# Shaping a nanobody against a YfhL ferredoxin

The target was a YfhL family 4Fe-4S dicluster ferredoxin from Pseudomonadota, a type of small iron-sulfur protein that carries electrons. Its site spanned cysteine-containing loops and short helices, mixing acidic side chains with small hydrophobic ones, next to a glycine-rich tail.

Target sequence: MALIITDECINCDVCEPECPNDAISMGEEIYQIDPLKCTECVGHFDEPQCQQVCPVSCIPQDPQWRESREALHAKYLALQARRPESGAGDGGREQDGAAAHDPRPVSQAGR

Starting nanobody: QVQLQESGGGLVQPGGSLRLSCSASGSTSGIIAEGWYRQALGKQRELVANINRRGRVYYIDSVKGRFTISRDNAKNMVYLQMNSLKPEDTAVYFCNALVRESPYYYYIDDYWGQGTQVTVSS

Predicted starting complex, target first:
């Protein structure tokens, strides 16, 4: 399972355009994450982008199902194979470890 | 690095209007969302309005129909037009930007202005 959007969602739509797998859409009352498409951004980014942009911090990991980074990476590869025009081009970053990583200090409030 | 500067605050009578401006400078190409927050005396800072990367806007219920957020990407400006102002709108208003830091792609930072006071008094 992936990340989940909880009832605290205010429907601001800041998260939807930041999902690299197009997993986020408006549901009946609040935005929803498709768990079949959510990799927690593994393969694209070091951390979940939707979680970082949410002004009310309503996007936790789903507590029922935690996926290992290996499982999330396998999901990422499967999704990439199905996307004919997907060319994010960041699949190699995870393979190299964090050697080229820029560990900027993070001073964000409410994170 | 992004620097934000608010302007346009002031004292106004109930029913009046103000237009807040937020000028962004520095490495603005990484900005993915912008918004306005406010903090009344003794209260926590609260979101008022937001505009995402695609231009979709959000407003809290208490300001819907009275406030309008807009963005001019060519000038790196974000505006908050505030009409039909009420005493409960009195607060310091802060501009906020979310910025994806390049070239490493692993975090998003908040940037804040210093705030501009809006006072609505009879």
């Amino acid at each position: 399972m992936a990340l989940i959007i909880t009832d605290e969602c205010i429907n601001c739509d800041v998260c939807e355009p930041e999902c690299p797998n197009d997993a986020i859409s408006m549901g009946e009352e609040i935005y929803q994450i498709d768990p079949l498409k959510c990799t927690e951004c593994v393969g694209h980014f070091d951390e979940p982008q939707c979680q970082q942009v949410c002004p009310v911090s309503c996007i936790p990991q789903d507590p029922q199902w935690r996926e290992s980074r290996e499982a999330l990476h396998a999901k990422y590869l499967a999704l990439q194979a199905r996307r004919p025009e997907s060319g994010a081009g960041d699949g190699g970053r995870e393979q190299d470890g964090a050697a080229a990583h820029d560990p900027r200090p993070v001073s964000q409030a409410g994170r | 690095q992004v620097q934000l500067q608010e302007s346009g605050g002031g004292l106004v009578q109930p029913g009046g209007s103000l237009r807040l401006s937020c000028s962004a400078s520095g490495s603005t190409s990484g900005i993915i969302a912008e918004g306005w927050y406010r903090q009344a005396l003794g209260k926590q800072r609260e979101l008022v309005a937001n505009i995402n990367r695609r231009g979709r806007v959000y407003y809290i219920d208490s300001v819907k129909g009275r406030f309008t957020i807009s963005r001019d990407n060519a000038k790196n400006m974000v505006y908050l037009q505030m009409n039909s102002l009420k005493p409960e709108d009195t607060a310091v208003y802060f501009c906020n930007a979310l910025v994806r830091e390049s070239p490493y792609y692993y975090y998003i930072d908040d940037y804040w202005g210093q705030g501009t006071q809006v006072t609505v008094s009879s």

All structures and binding changes here came from a computational model, and none was observed in an experiment. Residues were numbered sequentially along each chain, not by an antibody scheme. Each mutant was made from, and compared with, the best design so far, called the current lead. CDR1, CDR2 and CDR3 are the nanobody's three variable loops.

## 1. S102Y

S102Y was predicted to leave binding about the same. The pose shifted, but neither serine nor tyrosine at this CDR3 position made steady contact with the target, so the added ring apparently found no partner. The starting design remained the current lead.

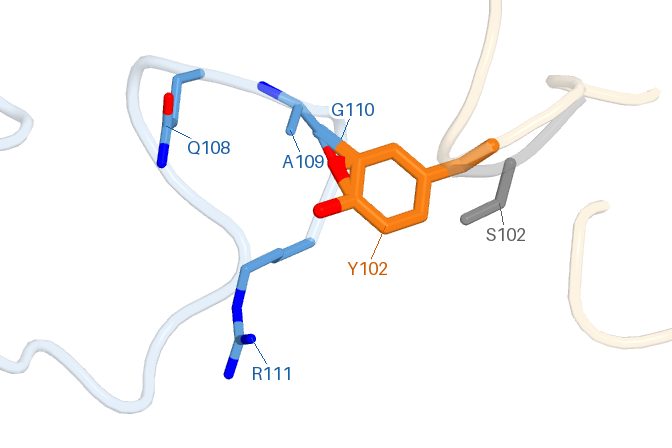
S102Y near target Gln108 to Arg111, with the old side chain gray, the new one orange and target residues blue, as in all close-ups. The close-ups each come from a single predicted structure, whose polar contacts are dashed; some don't hold up in repeat predictions, and the text doesn't count them.

## 2. Y106L

Y106L was expected to hurt and was dropped. Tyr106 in CDR3 had rested against target Asp46, whereas the mutant had no reliable pose. Leucine offers bulk without any polar group, which may have been a poor match for this acidic loop.

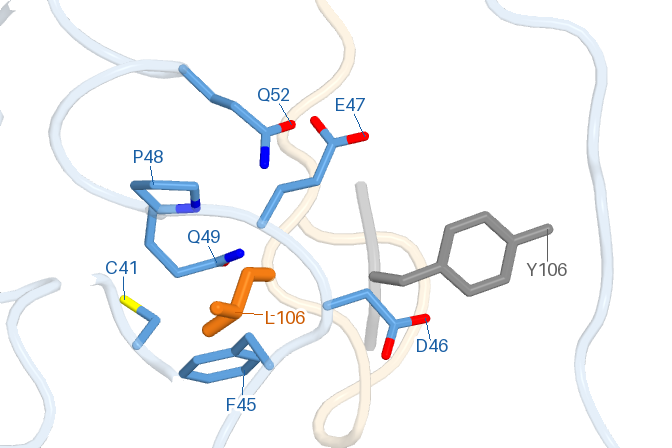
Y106L overlaid on the earlier pose, near target Phe45, Asp46, Glu47 and Gln49.

## 3. R54L

R54L made little predicted difference and was not kept. Arg54 in CDR2 had formed a salt bridge with target Glu16 and lain against Pro17. In a shifted pose, leucine retained the proline contact while binder Arg56 took over Glu16, plausibly compensating for the lost charge.

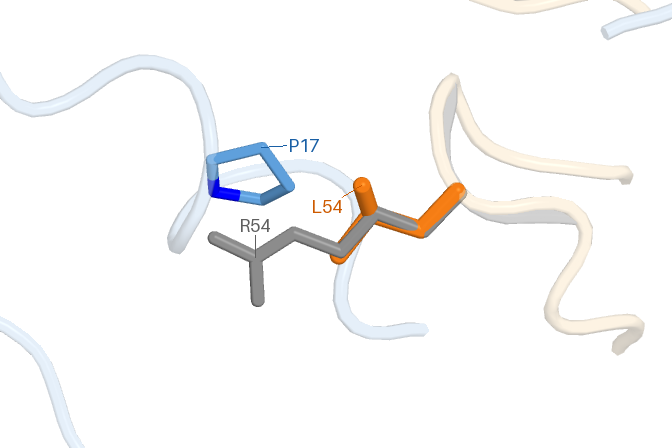
R54L beside target Pro17, with the old binder overlaid on the new pose.

## 4. Y104V/D110L

Y104V/D110L was predicted to destabilize the complex and was discarded. In CDR3, Tyr104 had leaned on target Asp102, and Asp110 had grazed Gln108 and Ala109. Both swaps removed polar groups near the target's tail, but without a trustworthy mutant pose, neither could be singled out.

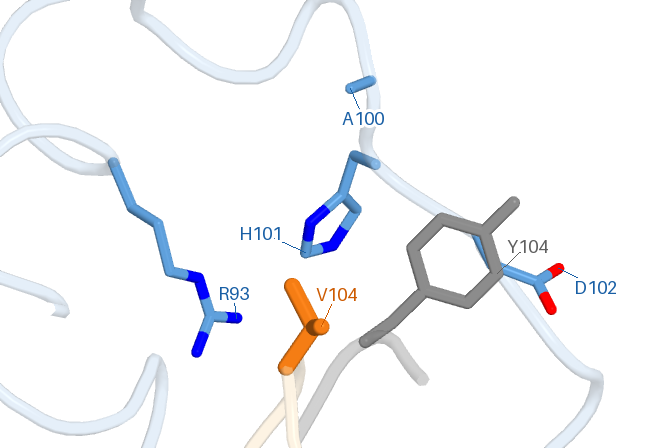
Y104V overlaid on the earlier pose, near target Arg93, His101 and Asp102.

## 5. D110A

D110A alone was also expected to hurt, leaving the current lead in place. The model could not settle on a pose for the mutant. Binder Asp110 had only brushed target Gln108 and Ala109, contacts too faint to explain the result.

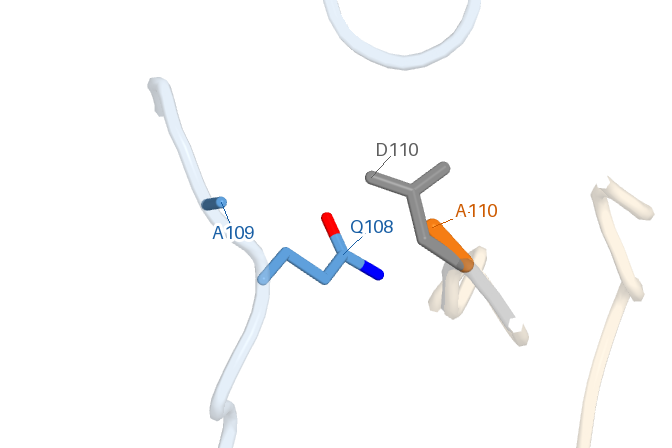
D110A overlaid on the earlier pose, near target Gln108 and Ala109.

## 6. I32W/N50Y

I32W/N50Y was predicted to destabilize the complex and was set aside. Ile32 in CDR1 had packed against target Glu18, and Asn50 in CDR2 had just reached Val14. Two large aromatics may have crowded this surface, although no dependable pose emerged to show it.

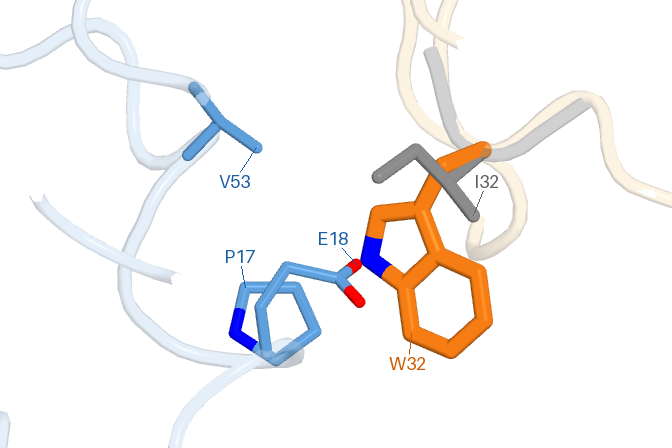
I32W overlaid on the earlier pose, near target Pro17, Glu18 and Val53.

## 7. N50T

N50T was expected to help, and the mutant became the current lead. Where binder Asn50 had lightly touched target Val14, threonine lightly touched both Val14 and Cys12. Its compact, methyl-bearing side chain may have suited this nonpolar patch, though such weak contacts were only a partial explanation.

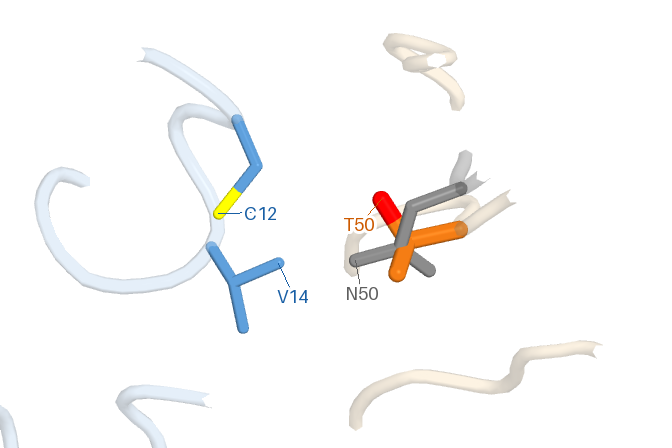
N50T beside target Cys12 and Val14.

## 8. Y106G

Y106G was predicted to stabilize the complex and was carried forward. In the current lead, binder Tyr106 had packed against target Phe45 and Arg93 and hydrogen-bonded to the latter. Glycine instead used its backbone to bond with Gln49 and Gln52. Binder Tyr105 also gained a backbone-to-backbone hydrogen bond with target Asp46, and binder Asn52 settled against Asp13.

Removing the side chain probably let CDR3 bend and bring its main chain closer. Leucine would have given up tyrosine's ring and hydroxyl without offering that freedom.

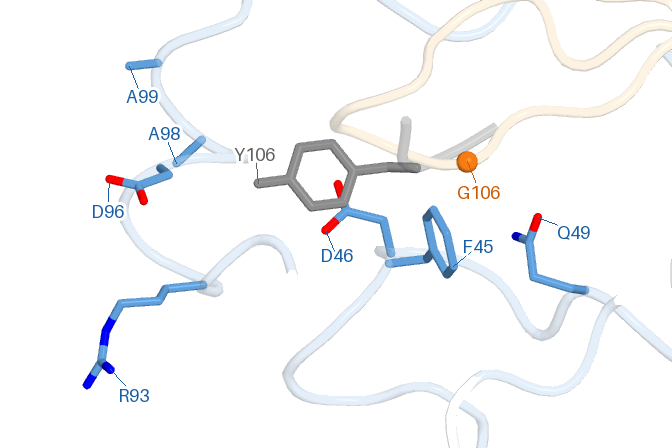
Y106G near target Phe45, Asp46, Gln49 and Arg93.

## 9. Y58W/L98F/Y104W/D110A

Y58W/L98F/Y104W/D110A was expected to hurt badly, and none of it was kept. Trp58 in CDR2 preserved tyrosine's packing on target Ile10 and Cys12 and added a hydrogen bond to the Ile10 backbone. In CDR3, Phe98 extended leucine's contact with Val53 to Pro55, position 104 stayed marginal, and Ala110 lost aspartate's faint tail contacts.

Meanwhile, binder Asn52 lost its hydrogen bond to the side chain of target Asp13. The added bulk may have disturbed the fit, but four simultaneous swaps left the cause open.

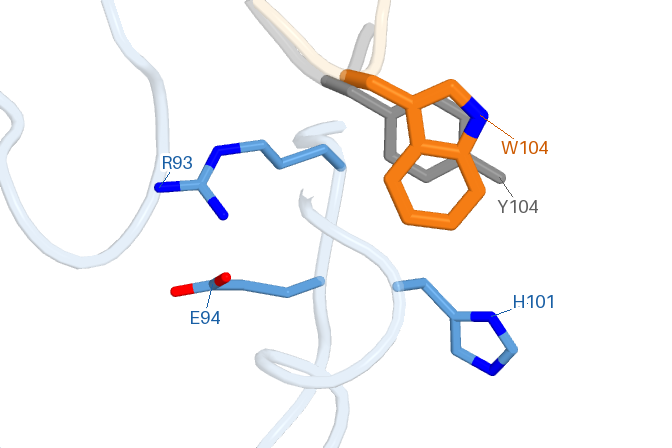
Y104W near target Arg93, Glu94 and His101, with the old binder overlaid on the new pose.

## 10. N52F/R100K

A large predicted destabilization ruled out N52F/R100K, which had no credible pose. Asn52 in CDR2 had hydrogen-bonded to both the backbone and side chain of target Asp13, which phenylalanine's ring cannot do. Arg100 in CDR3 had linked target Glu18 and Gln49, and lysine keeps the charge but has less reach. Either loss could have mattered.

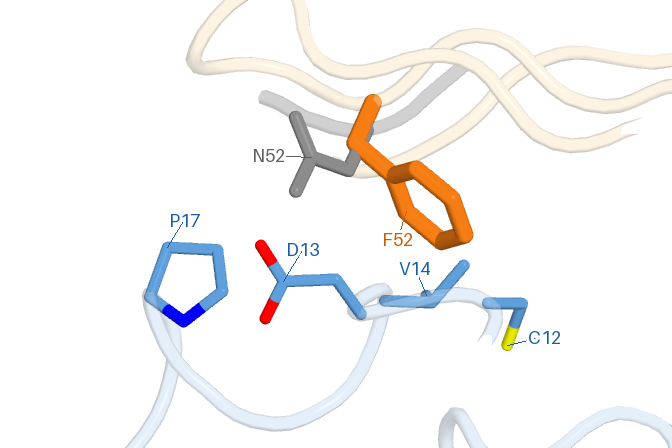
N52F overlaid on the earlier pose, near target Cys12, Asp13, Val14 and Pro17.

## 11. Y58W/D109Q

Y58W/D109Q was expected to help and became the current lead. Binder Trp58 again covered target Ile10 and Cys12 and bonded to the Ile10 backbone, presumably through its indole NH, although binder Asn52 no longer packed on Asp13.

Position 109 in CDR3 had no steady partner before or after, but removing a negative charge could have eased the approach to an acidic target. The two contributions were not separated.

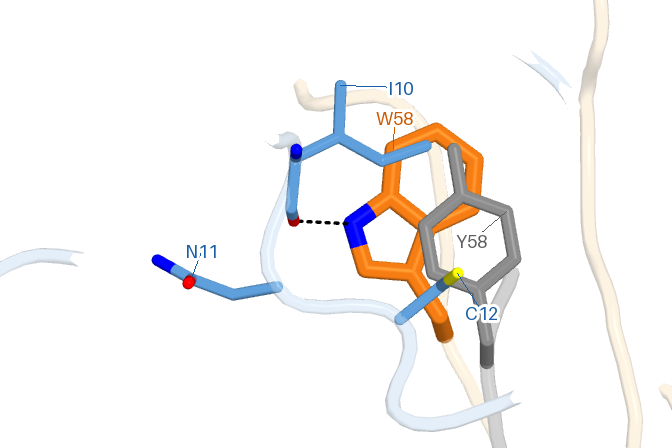
Y58W beside target Ile10, Asn11 and Cys12.

## 12. Y107H

With Y107H, predicted stability hardly moved, and the current lead stood. Tyr107 in CDR3 had skimmed target Gln52, and histidine skimmed Gln52 and Glu47. Neither ring seemed engaged enough to matter in this setting.

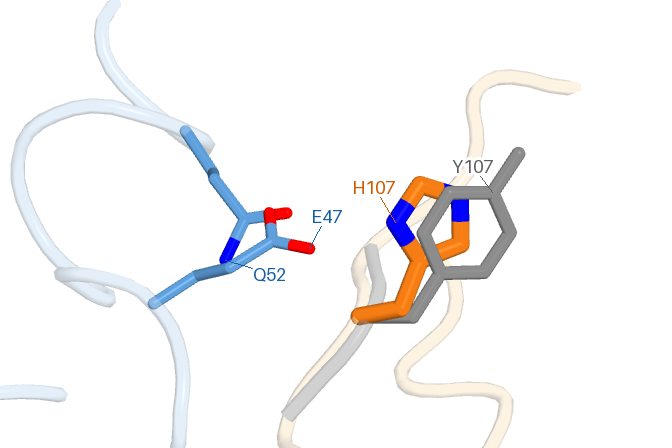
Y107H near target Glu47 and Gln52, with the old binder overlaid on the new pose.

## 13. A33L/L98Y

A33L/L98Y was predicted to destabilize the complex severely and was rejected. Ala33 in CDR1 had scarcely reached target Val14, whereas leucine pressed on Cys12, Val14 and Pro55. Binder Tyr98 added Pro55 to the existing Val53 contact.

The pose moved and new contacts formed, but binder Ile32 left target Glu18, and binder Asn52 lost both Val14 and its bond to the Asp13 backbone. The larger side chains seemed to gain packing by displacing established contacts.

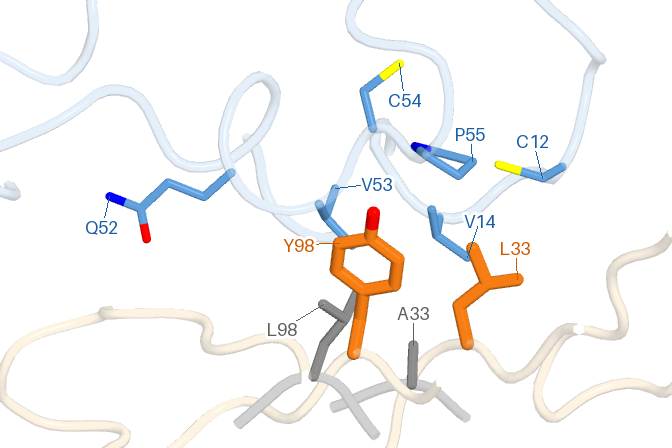
A33L/L98Y near target Cys12, Val14, Val53 and Pro55.

## 14. R53A/I108T

R53A/I108T was expected to hurt greatly and went no further. Alanine at CDR2 position 53 gave up arginine's salt bridge with target Glu18. In CDR3, Thr108 kept a backbone bond to target Gln52 and added another hydrogen bond there, but lost isoleucine's packing on Gln49, Gln52 and Val53. The pose shifted, and either loss could have been responsible.

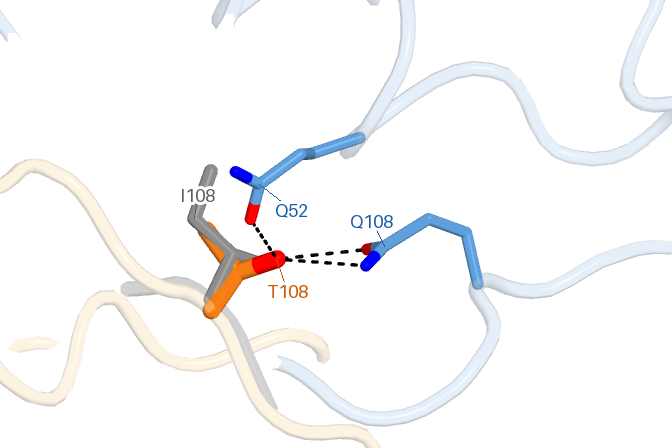
I108T near target Gln52 and Gln108, with the old binder overlaid on the new pose.

## 15. Y104G/Y105S/Y107H/D110T

Y104G/Y105S/Y107H/D110T was predicted to stabilize the complex, making it the current lead. Gly104 traded tyrosine's packing on target Arg104 for light contact with His44, Phe45 and Asp46. Ser105 extended the backbone pairing with Asp46 to Glu47, and His107 now hydrogen-bonded to Glu47. Position 110 had no steady contact either way.

In the shifted pose, target Arg93 paired its backbone with binder Ile31 and formed a salt bridge with binder Glu34. A slimmer CDR3 may have fitted the acidic loop more closely, but the credit belonged to the whole set.

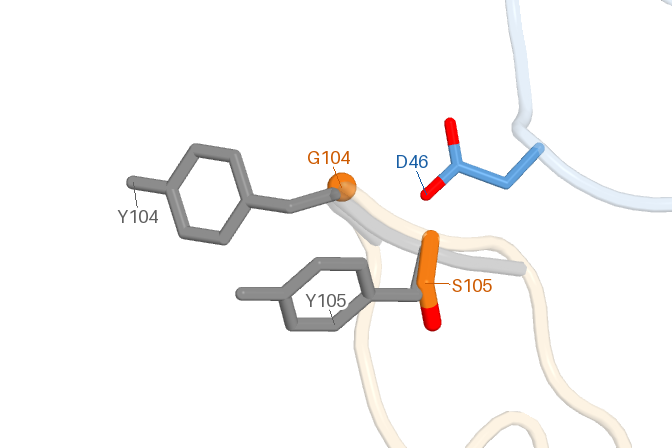
Y104G and Y105S near target Asp46, with the old binder overlaid on the new pose.

## 16. R53F

R53F was expected to hurt and was not retained. Binder Arg53 had formed a salt bridge with target Glu18, packed on Gly89, Gly92 and Arg93, and bonded to the backbones of Gly92 and Glu94. Phenylalanine packed only on Pro17. As the pose changed, binder Ile31, Arg71 and Asn73 also lost tail contacts, suggesting that the long, charged arginine had helped hold the tail beside the target's core.

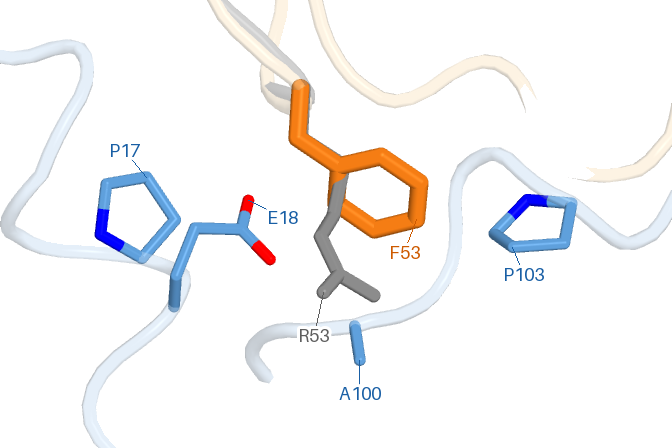
R53F near target Pro17 and Glu18, with the old binder overlaid on the new pose.

## 17. T28Y/S29F/G106K/I108T

T28Y/S29F/G106K/I108T was predicted to destabilize the complex sharply, so the current lead was unchanged. The two CDR1 aromatics found no steady partners where threonine and serine had brushed the tail. Lys106 lost glycine's backbone bonds to target Gln49 and Gln52, and Thr108 only grazed those residues.

The pose shifted, and binder Ile31 and Glu34 let go of target Arg93. The CDR3 losses looked the likelier cause, though the swaps were not separated.

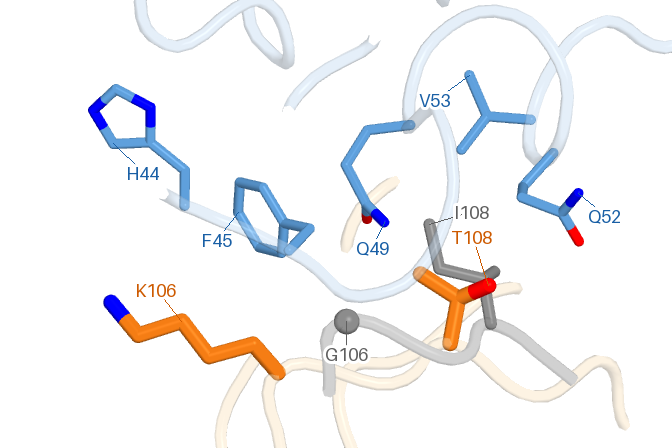
G106K and I108T near target His44, Phe45, Gln49, Gln52 and Val53.

## 18. I108T

I108T by itself was expected to hurt substantially and was dropped. Binder Thr108 kept the backbone bond to target Gln52 but lost the packing on Gln49, Gln52 and Val53, and several tail contacts disappeared too. Isoleucine's larger hydrophobic surface probably anchored CDR3 on this helix. This swap could therefore explain much of the predicted damage in mutants 14 and 17.

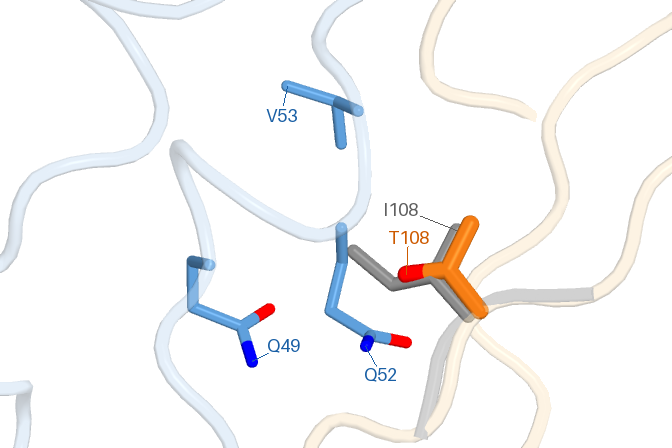
I108T beside target Gln49, Gln52 and Val53.

## What the target wanted

Mutant 15 was the best design overall, carrying N50T/Y58W/Y104G/Y105S/Y106G/Y107H/D109Q/D110T. It was predicted to bind far better than the starting nanobody, with a confidently modelled interface.

Final nanobody: QVQLQESGGGLVQPGGSLRLSCSASGSTSGIIAEGWYRQALGKQRELVATINRRGRVWYIDSVKGRFTISRDNAKNMVYLQMNSLKPEDTAVYFCNALVRESPGSGHIQTYWGQGTQVTVSS

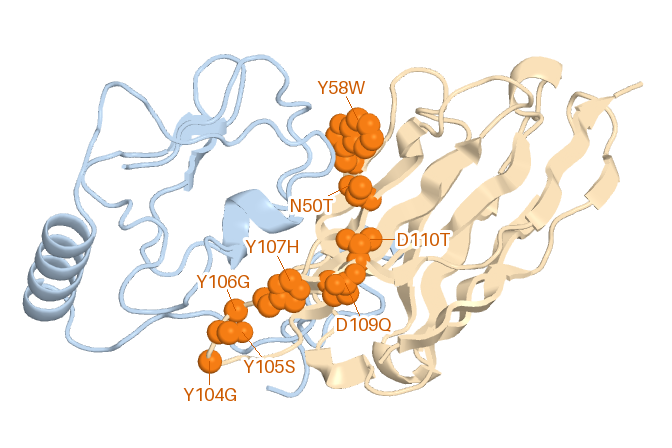
The final complex, with the target pale blue, the binder pale orange and side chains that differ from the start as orange spheres.

The predictions favored hydrophobic Ile108 against target Gln49, Gln52 and Val53, and positively charged Arg53 between target Glu18 and the tail. They also favored compact threonine at binder position 50 and glycine at 106, whose backbone bonded to the glutamines. Small residues at 104 and 105, His107 facing target Glu47, and Trp58 over target Ile10 and Cys12 were supported only in combinations.

The modelled interface also rested on binder Asn52 bonding to Asp13, Arg56 pairing with Asp13, and Arg100 pairing with Glu18. Binder Leu47 and Leu98 covered target Pro55 and Val53, while Ile31, Glu34 and framework residues Arg71, Asn73 and Asn76 held target Arg93.

The predictions argued against threonine at binder position 108, leucine at 106, and losing the arginine at 53. Every combination that enlarged position 32, 33, 50, 52 or 98 also fared worse. Overall, the model favored positive charges facing the acids, modest hydrophobic side chains on the nonpolar patches, and a CDR3 slim enough to bond through its backbone.